The target was the GST C-terminal domain of glutathione S-transferase D1 from Drosophila melanogaster.

Target sequence: CPKKRAVINQRLYFDMGTLYQSFANYYYPQVFAKAPADPEAFKKIEAAFEFLNTFLEGQDYAAGDSLTVADIALVATVSTFEVAKFEISKYANVNRWYENAKKVTPGWEENWAGCLEFKKYF

Starting nanobody (VHH), numbered sequentially along the chain: EVQLVESGGGLVQPGGSLTLSCAASGSTLDGYALAWYRQAPGKKRELVAGIMFHGGAEYMDSVKGRFTISRDNAKNSVYLQMNSLRAEDTAVYYCAATLLLDLSKDYWGQGTLVTVSS

Folding the sequences together gives this model.
Amino acid sequence: CPKKRAVINQRLYFDMGTLYQSFANYYYPQVFAKAPADPEAFKKIEAAFEFLNTFLEGQDYAAGDSLTVADIALVATVSTFEVAKFEISKYANVNRWYENAKKVTPGWEENWAGCLEFKKYF
Amino acid sequence: EVQLVESGGGLVQPGGSLTLSCAASGSTLDGYALAWYRQAPGKKRELVAGIMFHGGAEYMDSVKGRFTISRDNAKNSVYLQMNSLRAEDTAVYYCAATLLLDLSKDYWGQGTLVTVSS
Repeated sequence: CPKKRAVINQRLYFDMGTLYQSFANYYYPQVFAKAPADPEAFKKIEAAFEFLNTFLEGQDYAAGDSLTVADIALVATVSTFEVAKFEISKYANVNRWYENAKKVTPGWEENWAGCLEFKKYF
Repeated sequence: EVQLVESGGGLVQPGGSLTLSCAASGSTLDGYALAWYRQAPGKKRELVAGIMFHGGAEYMDSVKGRFTISRDNAKNSVYLQMNSLRAEDTAVYYCAATLLLDLSKDYWGQGTLVTVSS
């Protein structure tokens, strides 16, 4: 369905360009360049989680009522925040979605390096 | 509490390839960001490549497309595949592990020498 594909693509762009970028912009300078934490970069993480929380309001999955590659990509990105002990539970829809998605995402634990599992769902 | 041991350095001709390995002991690498740094004589130590827990990687500009960092948490190891080597890549290469939640936990190996020369 073209409409559902458009939503899936929008969620993938959000994942790459907003959610993951916010993780990298905050954590990478601290870890690799030994730079101090940047509070403005942290605010962008919070904003990204607020958008994700809104996307998930009233629905079980990132692009609607079924699991898609958008969920697989977003779960991978959110898991990096979990490792960093970011307070995911502050965002009720994200927390609900993430805990369920971890249970139903095939090959999640085996795919830390960005595996091609996503393509099974297109 | 994490001990890191590099291997795979050596003498190689320009255009050649090497794979550096870094094995960890004393703790698992879960939660650690891993990186390779290098230091040429008379130069500051510089980041070559870094890789986060989930596999997200960053490279210095001069090595993009030639070097690949990877990690294998099951083998408690990080690797640097170096292709199309140039004389300017000659340096001591250091493996480092930094705990994401506590950046004071920053562990370094002793280094392995890579010499690129005809």

All structures and binding effects described here were computed, and none was measured.

## Candidate 1: M52L

The replacement M52L, in the binder's CDR2, was expected to reduce affinity relative to the starting design. The methionine had rested against target residues Y28, V31 and F32, whereas the leucine variant could not be placed reliably. Both side chains are hydrophobic, so the flexible, unbranched methionine may simply have fitted better in this setting.

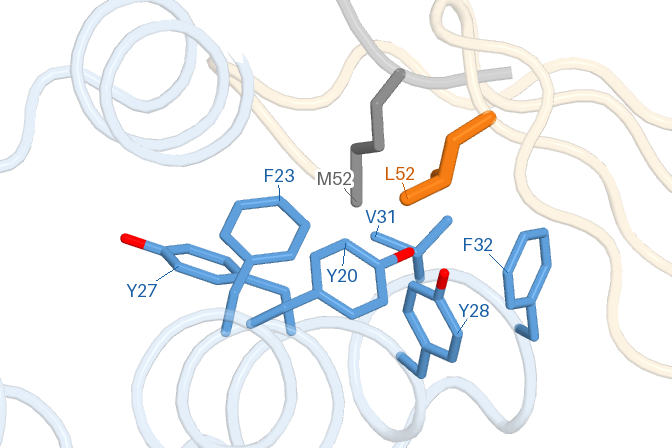
M52L beside target Y28, V31 and F32, with the old side chain gray, the new one orange and target residues blue. Only one of the repeated predictions is pictured each time, with dashes for its possible hydrogen bonds; some don't hold up in repeat predictions, and the text doesn't count them.

## Candidate 2: L100R and D106E

Combining L100R and D106E in CDR3 brought a large predicted loss. Binder L100 had lain against target Y27, and binder D106 had formed a salt bridge with target K34. Arginine put a charge at a hydrophobic contact, while glutamate kept the acid but lengthened its reach. The model found no dependable binding arrangement, and either replacement could have been responsible.

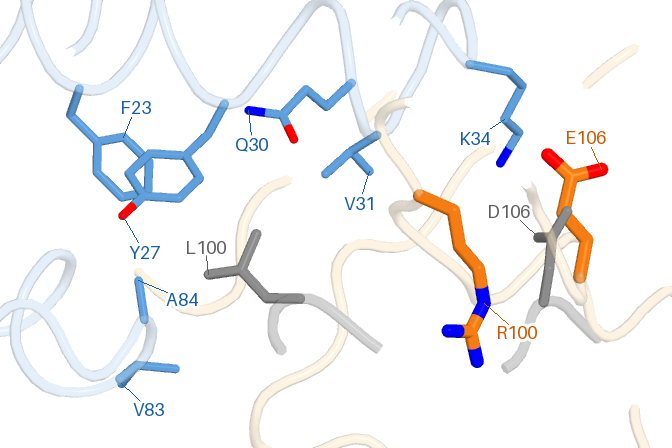
L100R and D106E laid onto the earlier pose, near target Y27 and K34.

## Candidate 3: A35V, I51V and E58F

With A35V in CDR1 and I51V and E58F in CDR2, the nanobody was far less likely to bind, by the model. Binder A35 had contacted target F32, which binder I51 only grazed, and binder E58 had leaned on target Y28. Added bulk at 35 or 58 may have crowded these rings, but the complex was too uncertain to single out a cause.

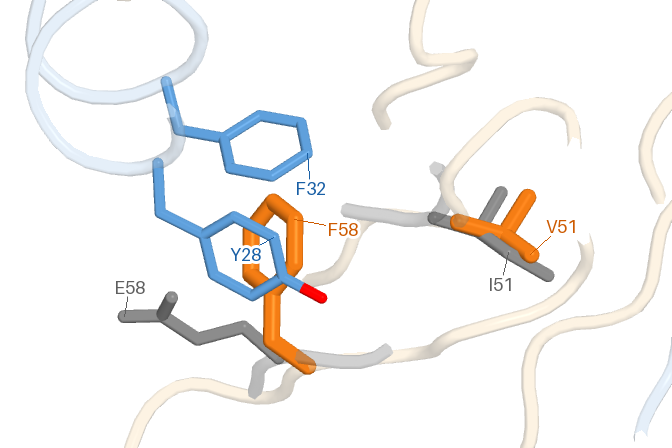
E58F and I51V overlaid on the earlier pose, with target Y28 and F32.

## Candidate 4: A33L

A33L, alone in CDR1, was expected to reduce affinity greatly. The alanine's methyl group had sat against target F32, and the leucine variant had no convincing placement. Although leucine often pairs well with an aromatic ring, there was probably too little room for its three extra carbons.

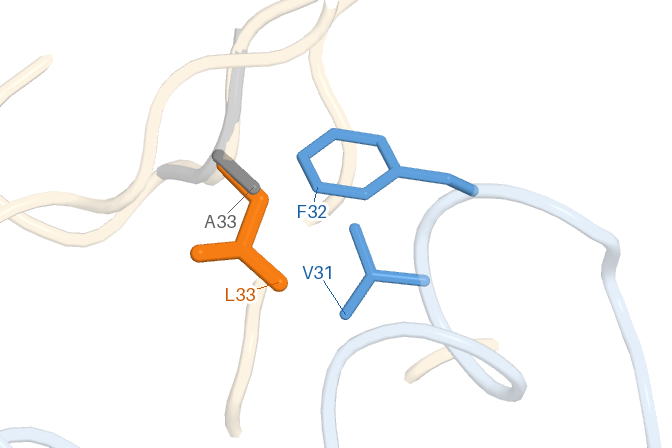
A33L superimposed on the earlier pose, next to target V31 and F32.

## Candidate 5: A35L

The CDR1 replacement A35L gave a large predicted loss. This alanine had also touched target F32, and enlarging it left the binding geometry unresolved. The results for A33L and A35L suggested that the two alanines formed the floor of a recess for the target's ring, which larger side chains would fill.

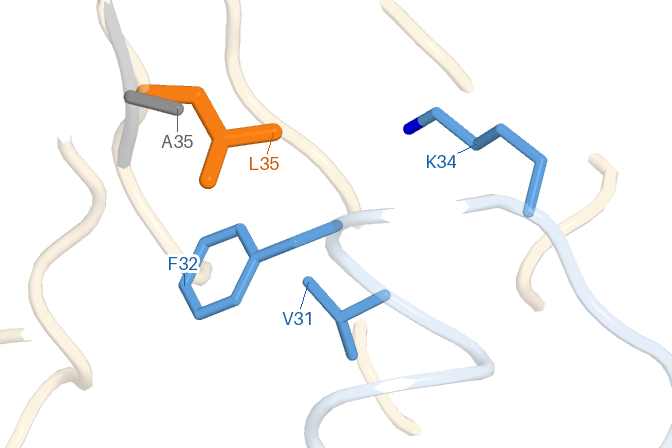
A35L laid onto the earlier pose, near target V31, F32 and K34.

## Candidate 6: F53P and G56S

Together, F53P and G56S in CDR2 were expected to enhance affinity, and this candidate displaced the starting nanobody as the best design so far. Proline, like the phenylalanine before it, only skimmed target V83. Serine kept glycine's marginal contact with target Y28 and added an equally faint one with Y20. Elsewhere, binder L100 and L101 lost contact with target Y27 and A84, respectively.

These contacts did not explain the gain. Both replacements restrict backbone freedom, so they may have steadied the loop.

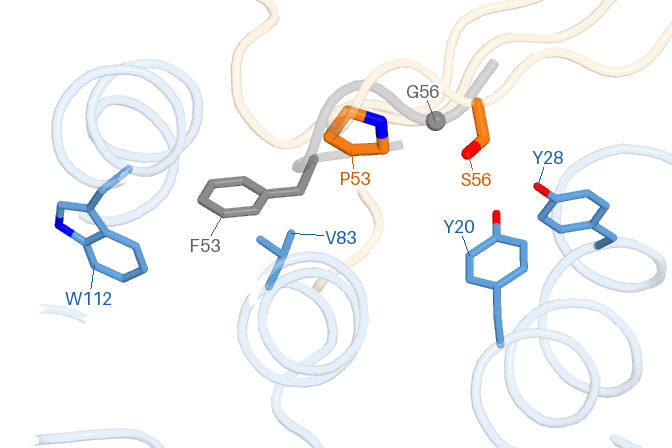
F53P and G56S with target Y20, Y28 and V83.

## Candidate 7: G50I

Adding G50I in CDR2 made the new design much less likely to bind, by the model. The glycine had been just within reach of target F32, and no trustworthy pose emerged with isoleucine. As with the CDR1 alanines, its value may have lain in the space it left free.

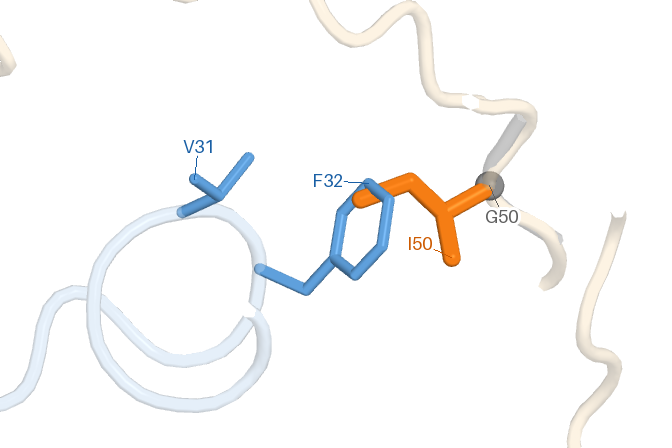
G50I overlaid on the earlier pose, beside target V31 and F32.

## Candidate 8: M52L, H54F and L101S

M52L and H54F in CDR2, with L101S in CDR3, produced a predicted gain, and all three were carried forward. The nanobody shifted on the target. Binder L52 kept the methionine's contacts with target Y28 and F32 but lacked the one it had by then made with F23. Binder F54 gave up histidine's hydrogen bond to target Y20, stayed against T80 and reached V83. Binder S101 touched target K85, as the leucine had.

M52L had been unfavorable alone, so either the other replacements outweighed it or the altered setting accommodated it. This comparison could not assign the credit.

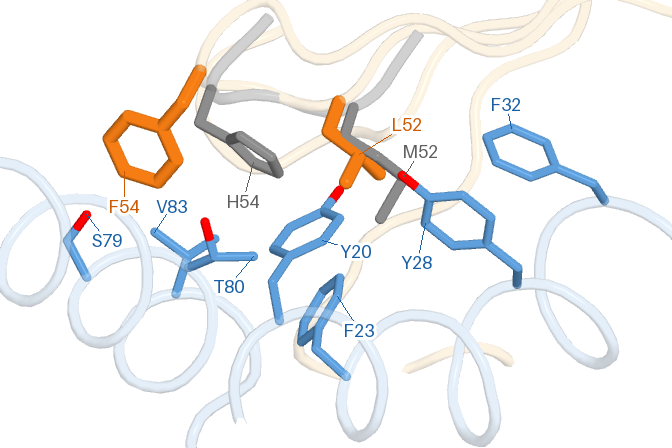
M52L and H54F among target Y20, Y28, F32, T80 and V83.

## Candidate 9: S56P, T98R and D106L

S56P in CDR2, joined by T98R and D106L in CDR3, was expected to reduce affinity sharply. In the best design so far, binder S56 formed a hydrogen bond with target Y20. Binder T98 touched target V31 and hydrogen-bonded to target K34, which also made a salt bridge with binder D106.

The variant, which could not be positioned with confidence, lacked all three original polar groups. Removing an acid while adding arginine near the target's lysine was plausibly costly, though the effects were not separated.

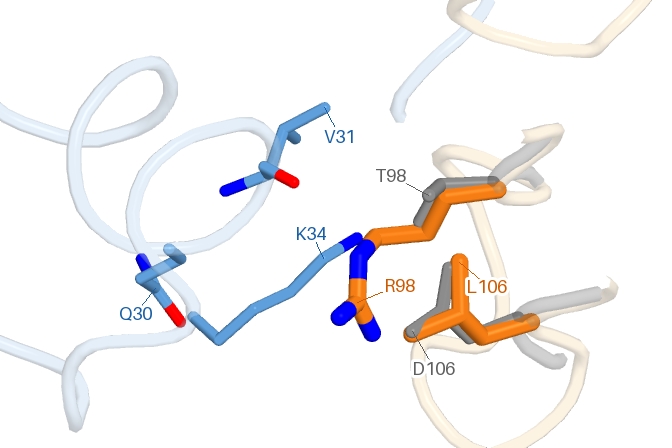
T98R and D106L superimposed on the earlier pose, with target Q30, V31 and K34.

## Candidate 10: S56P and E58K

Pairing S56P with E58K in CDR2 left predicted affinity about the same, and neither was kept. Proline exchanged serine's hydrogen bond to target Y20 for a packing contact, and lysine lay against target Y28 as glutamate had. Tolerance of the charge reversal suggested that binder position 58 worked mainly through the hydrocarbon part of its side chain. The result also pointed toward the CDR3 replacements as the source of the preceding loss.

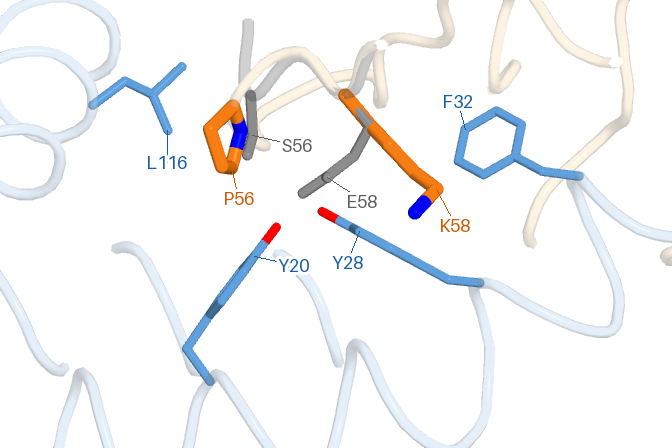
S56P and E58K near target Y20 and Y28, with the old binder laid onto the new pose.

## Candidate 11: F54H, E58K and T98R

A candidate carrying F54H and E58K in CDR2 and T98R in CDR3 showed a large predicted loss. Binder H54 retained contact with target T80 but not V83, and binder K58 still met target Y28. Binder R98 stayed against target V31 and formed hydrogen bonds to the backbone of Q30 and V31, but threonine's bond to target K34 disappeared.

T98R had now featured in two large losses, making it the leading suspect, although it was never tested alone. New hydrogen bonds did not guarantee a better design.

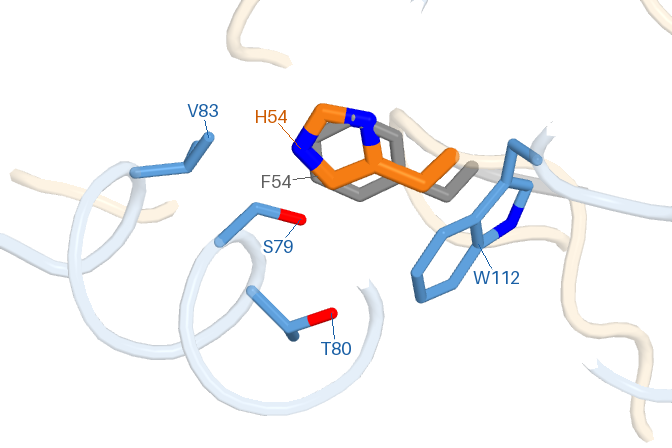
F54H beside target T80, V83 and W112.

## Candidate 12: G31K and E58D

With G31K in CDR1 and E58D in CDR2, the nanobody was less likely to bind, by the model. The new lysine reached target V83, and binder L103 picked up target V31, but aspartate did not maintain glutamate's contact with target Y28. Since the longer lysine had preserved that contact in candidate 10, reach may have mattered more than charge at position 58. A cost from G31K remained possible.

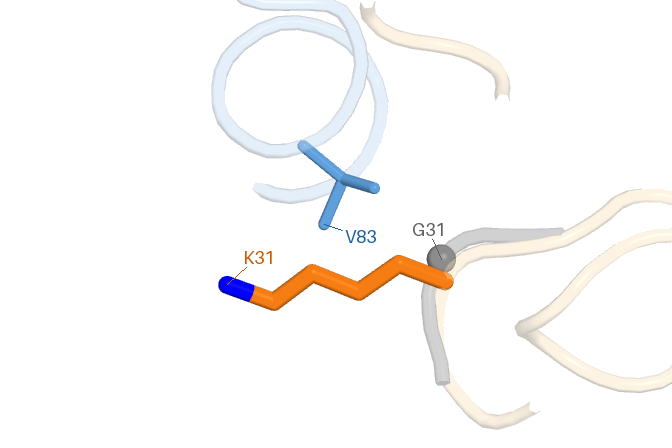
G31K and target V83, with the old binder overlaid on the new pose.

## Candidate 13: L52M and F54H

L52M and F54H, which restored two original CDR2 residues, were expected to enhance affinity and yielded the best design so far. Methionine added target V31 to leucine's contacts with Y28 and F32. Histidine left target V83 but settled among Y20, F23, T80 and W112, with a hydrogen bond to Y20 and a backbone hydrogen bond to W112.

This design differed from candidate 6 only by L101S, so its advantage over that design supported the serine. A small polar residue may have suited the surroundings of the target's charged K85 better than leucine.

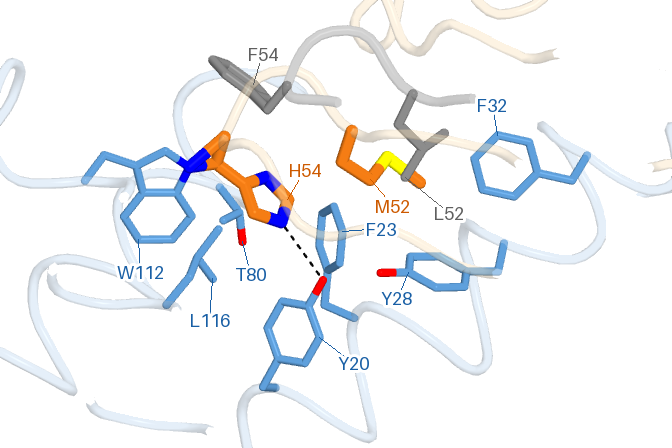
F54H and L52M among target Y20, F23, Y28, F32, T80 and W112.

## Candidate 14: H54F and S56P

The CDR2 pair H54F and S56P made no appreciable difference to predicted affinity and was not adopted. Phenylalanine kept target F23 and T80 but lost histidine's interactions with Y20 and W112. Binder S56, which in this pose had hydrogen-bonded to target Y28 and touched L116, gave way to a proline that merely brushed Y20 and Y28. Framework residue Y37 of the binder gained packing against target F32, but the contacts did not clearly explain the even result.

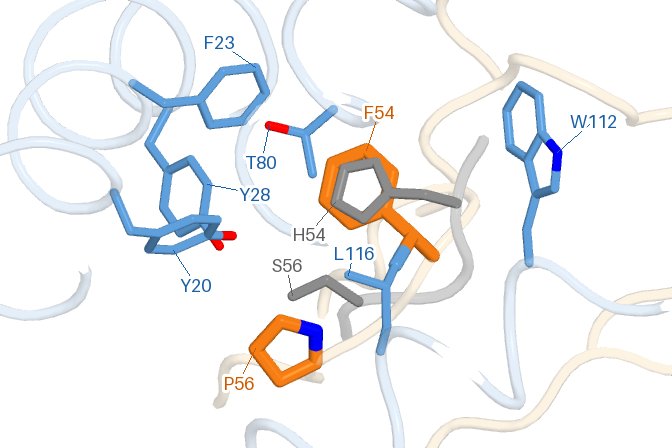
H54F and S56P with target Y20, F23, Y28, T80, W112 and L116.

## Candidate 15: H54W

The single CDR2 replacement H54W brought a predicted gain and was retained. Tryptophan preserved the hydrogen bond to target Y20 and the packing against Y20, F23 and T80, while trading W112 for V83. The gain came even though binder M52 lost contact with target V31, and binder L100 with target F23. The indole probably suited this site because it combines a broad aromatic face with a hydrogen-bond donor, which phenylalanine lacks.

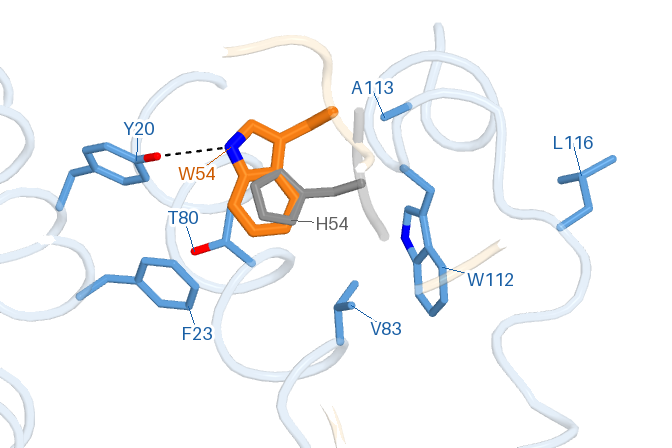
H54W among target Y20, F23, T80, V83 and W112.

## Candidate 16: L99I and S101Q

L99I and S101Q in CDR3 were expected to reduce affinity substantially, and neither was kept. Binder I99 reached target Y121, where leucine had had no consistent partner. Binder Q101 remained against target K85, added F122 and hydrogen-bonded to the backbone of V83. Meanwhile, binder L100 lost its packing against target V83. The new contacts did not account for so large a loss, although the altered branching or added length may have strained the loop.

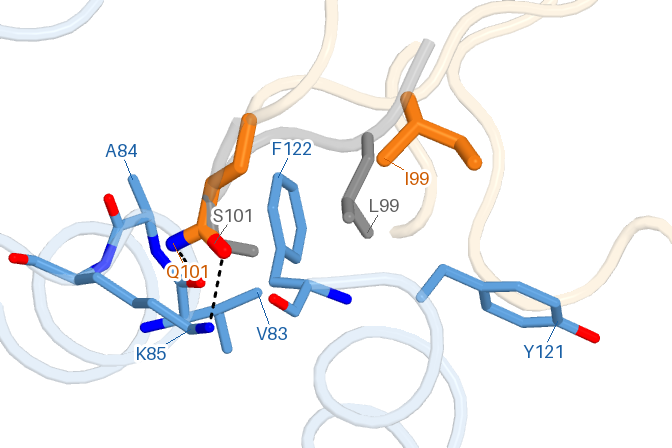
S101Q and L99I near target V83, K85, Y121 and F122.

## The resulting design

Candidate 15 was the best overall. It carried F53P, H54W, G56S and L101S and was far more likely to bind than the starting nanobody, by the model, with a confidently predicted interface.

Final sequence: EVQLVESGGGLVQPGGSLTLSCAASGSTLDGYALAWYRQAPGKKRELVAGIMPWGSAEYMDSVKGRFTISRDNAKNSVYLQMNSLRAEDTAVYYCAATLLSDLSKDYWGQGTLVTVSS

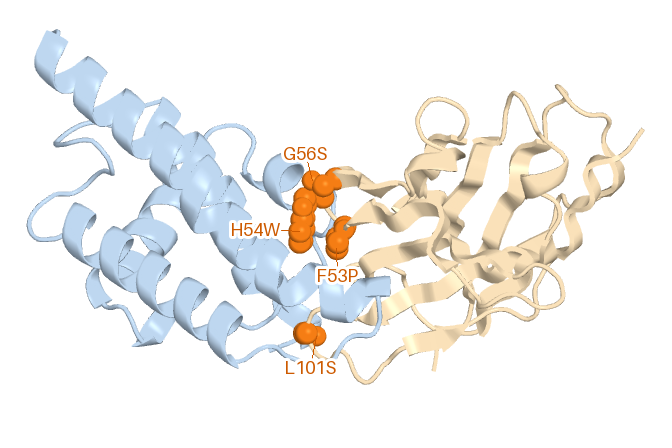
The whole final complex, with the target pale blue, the binder pale orange and the side chains that differ from the start as orange spheres.

The predictions favored a binder that left room for target F32, surrounding it with small A33, A35 and G50, hydrophobic L47 and M52, and a hydrogen bond from Y37 to its backbone. Target Y28 was served by binder M52 and a long side chain at 58, apparently of either charge. At binder position 54, a large aromatic residue able to hydrogen-bond did best, with tryptophan spanning target Y20, F23, T80 and V83. Nearby, binder P53 and S56 were favored as a pair.

Around target K34, the favored binder offered a hydrogen bond from T98, a salt bridge from D106 and packing from framework W108. Its L100 covered target V83 and A84, its L103 met target Q30, and its small S101 lay beside target K85.

The predictions argued most clearly against bulk at binder positions 33, 35 and 50. On the weaker evidence of combined replacements, they also discouraged arginine at 98 or 100, replacing D106, shortening residue 58, and pairing isoleucine at 99 with glutamine at 101.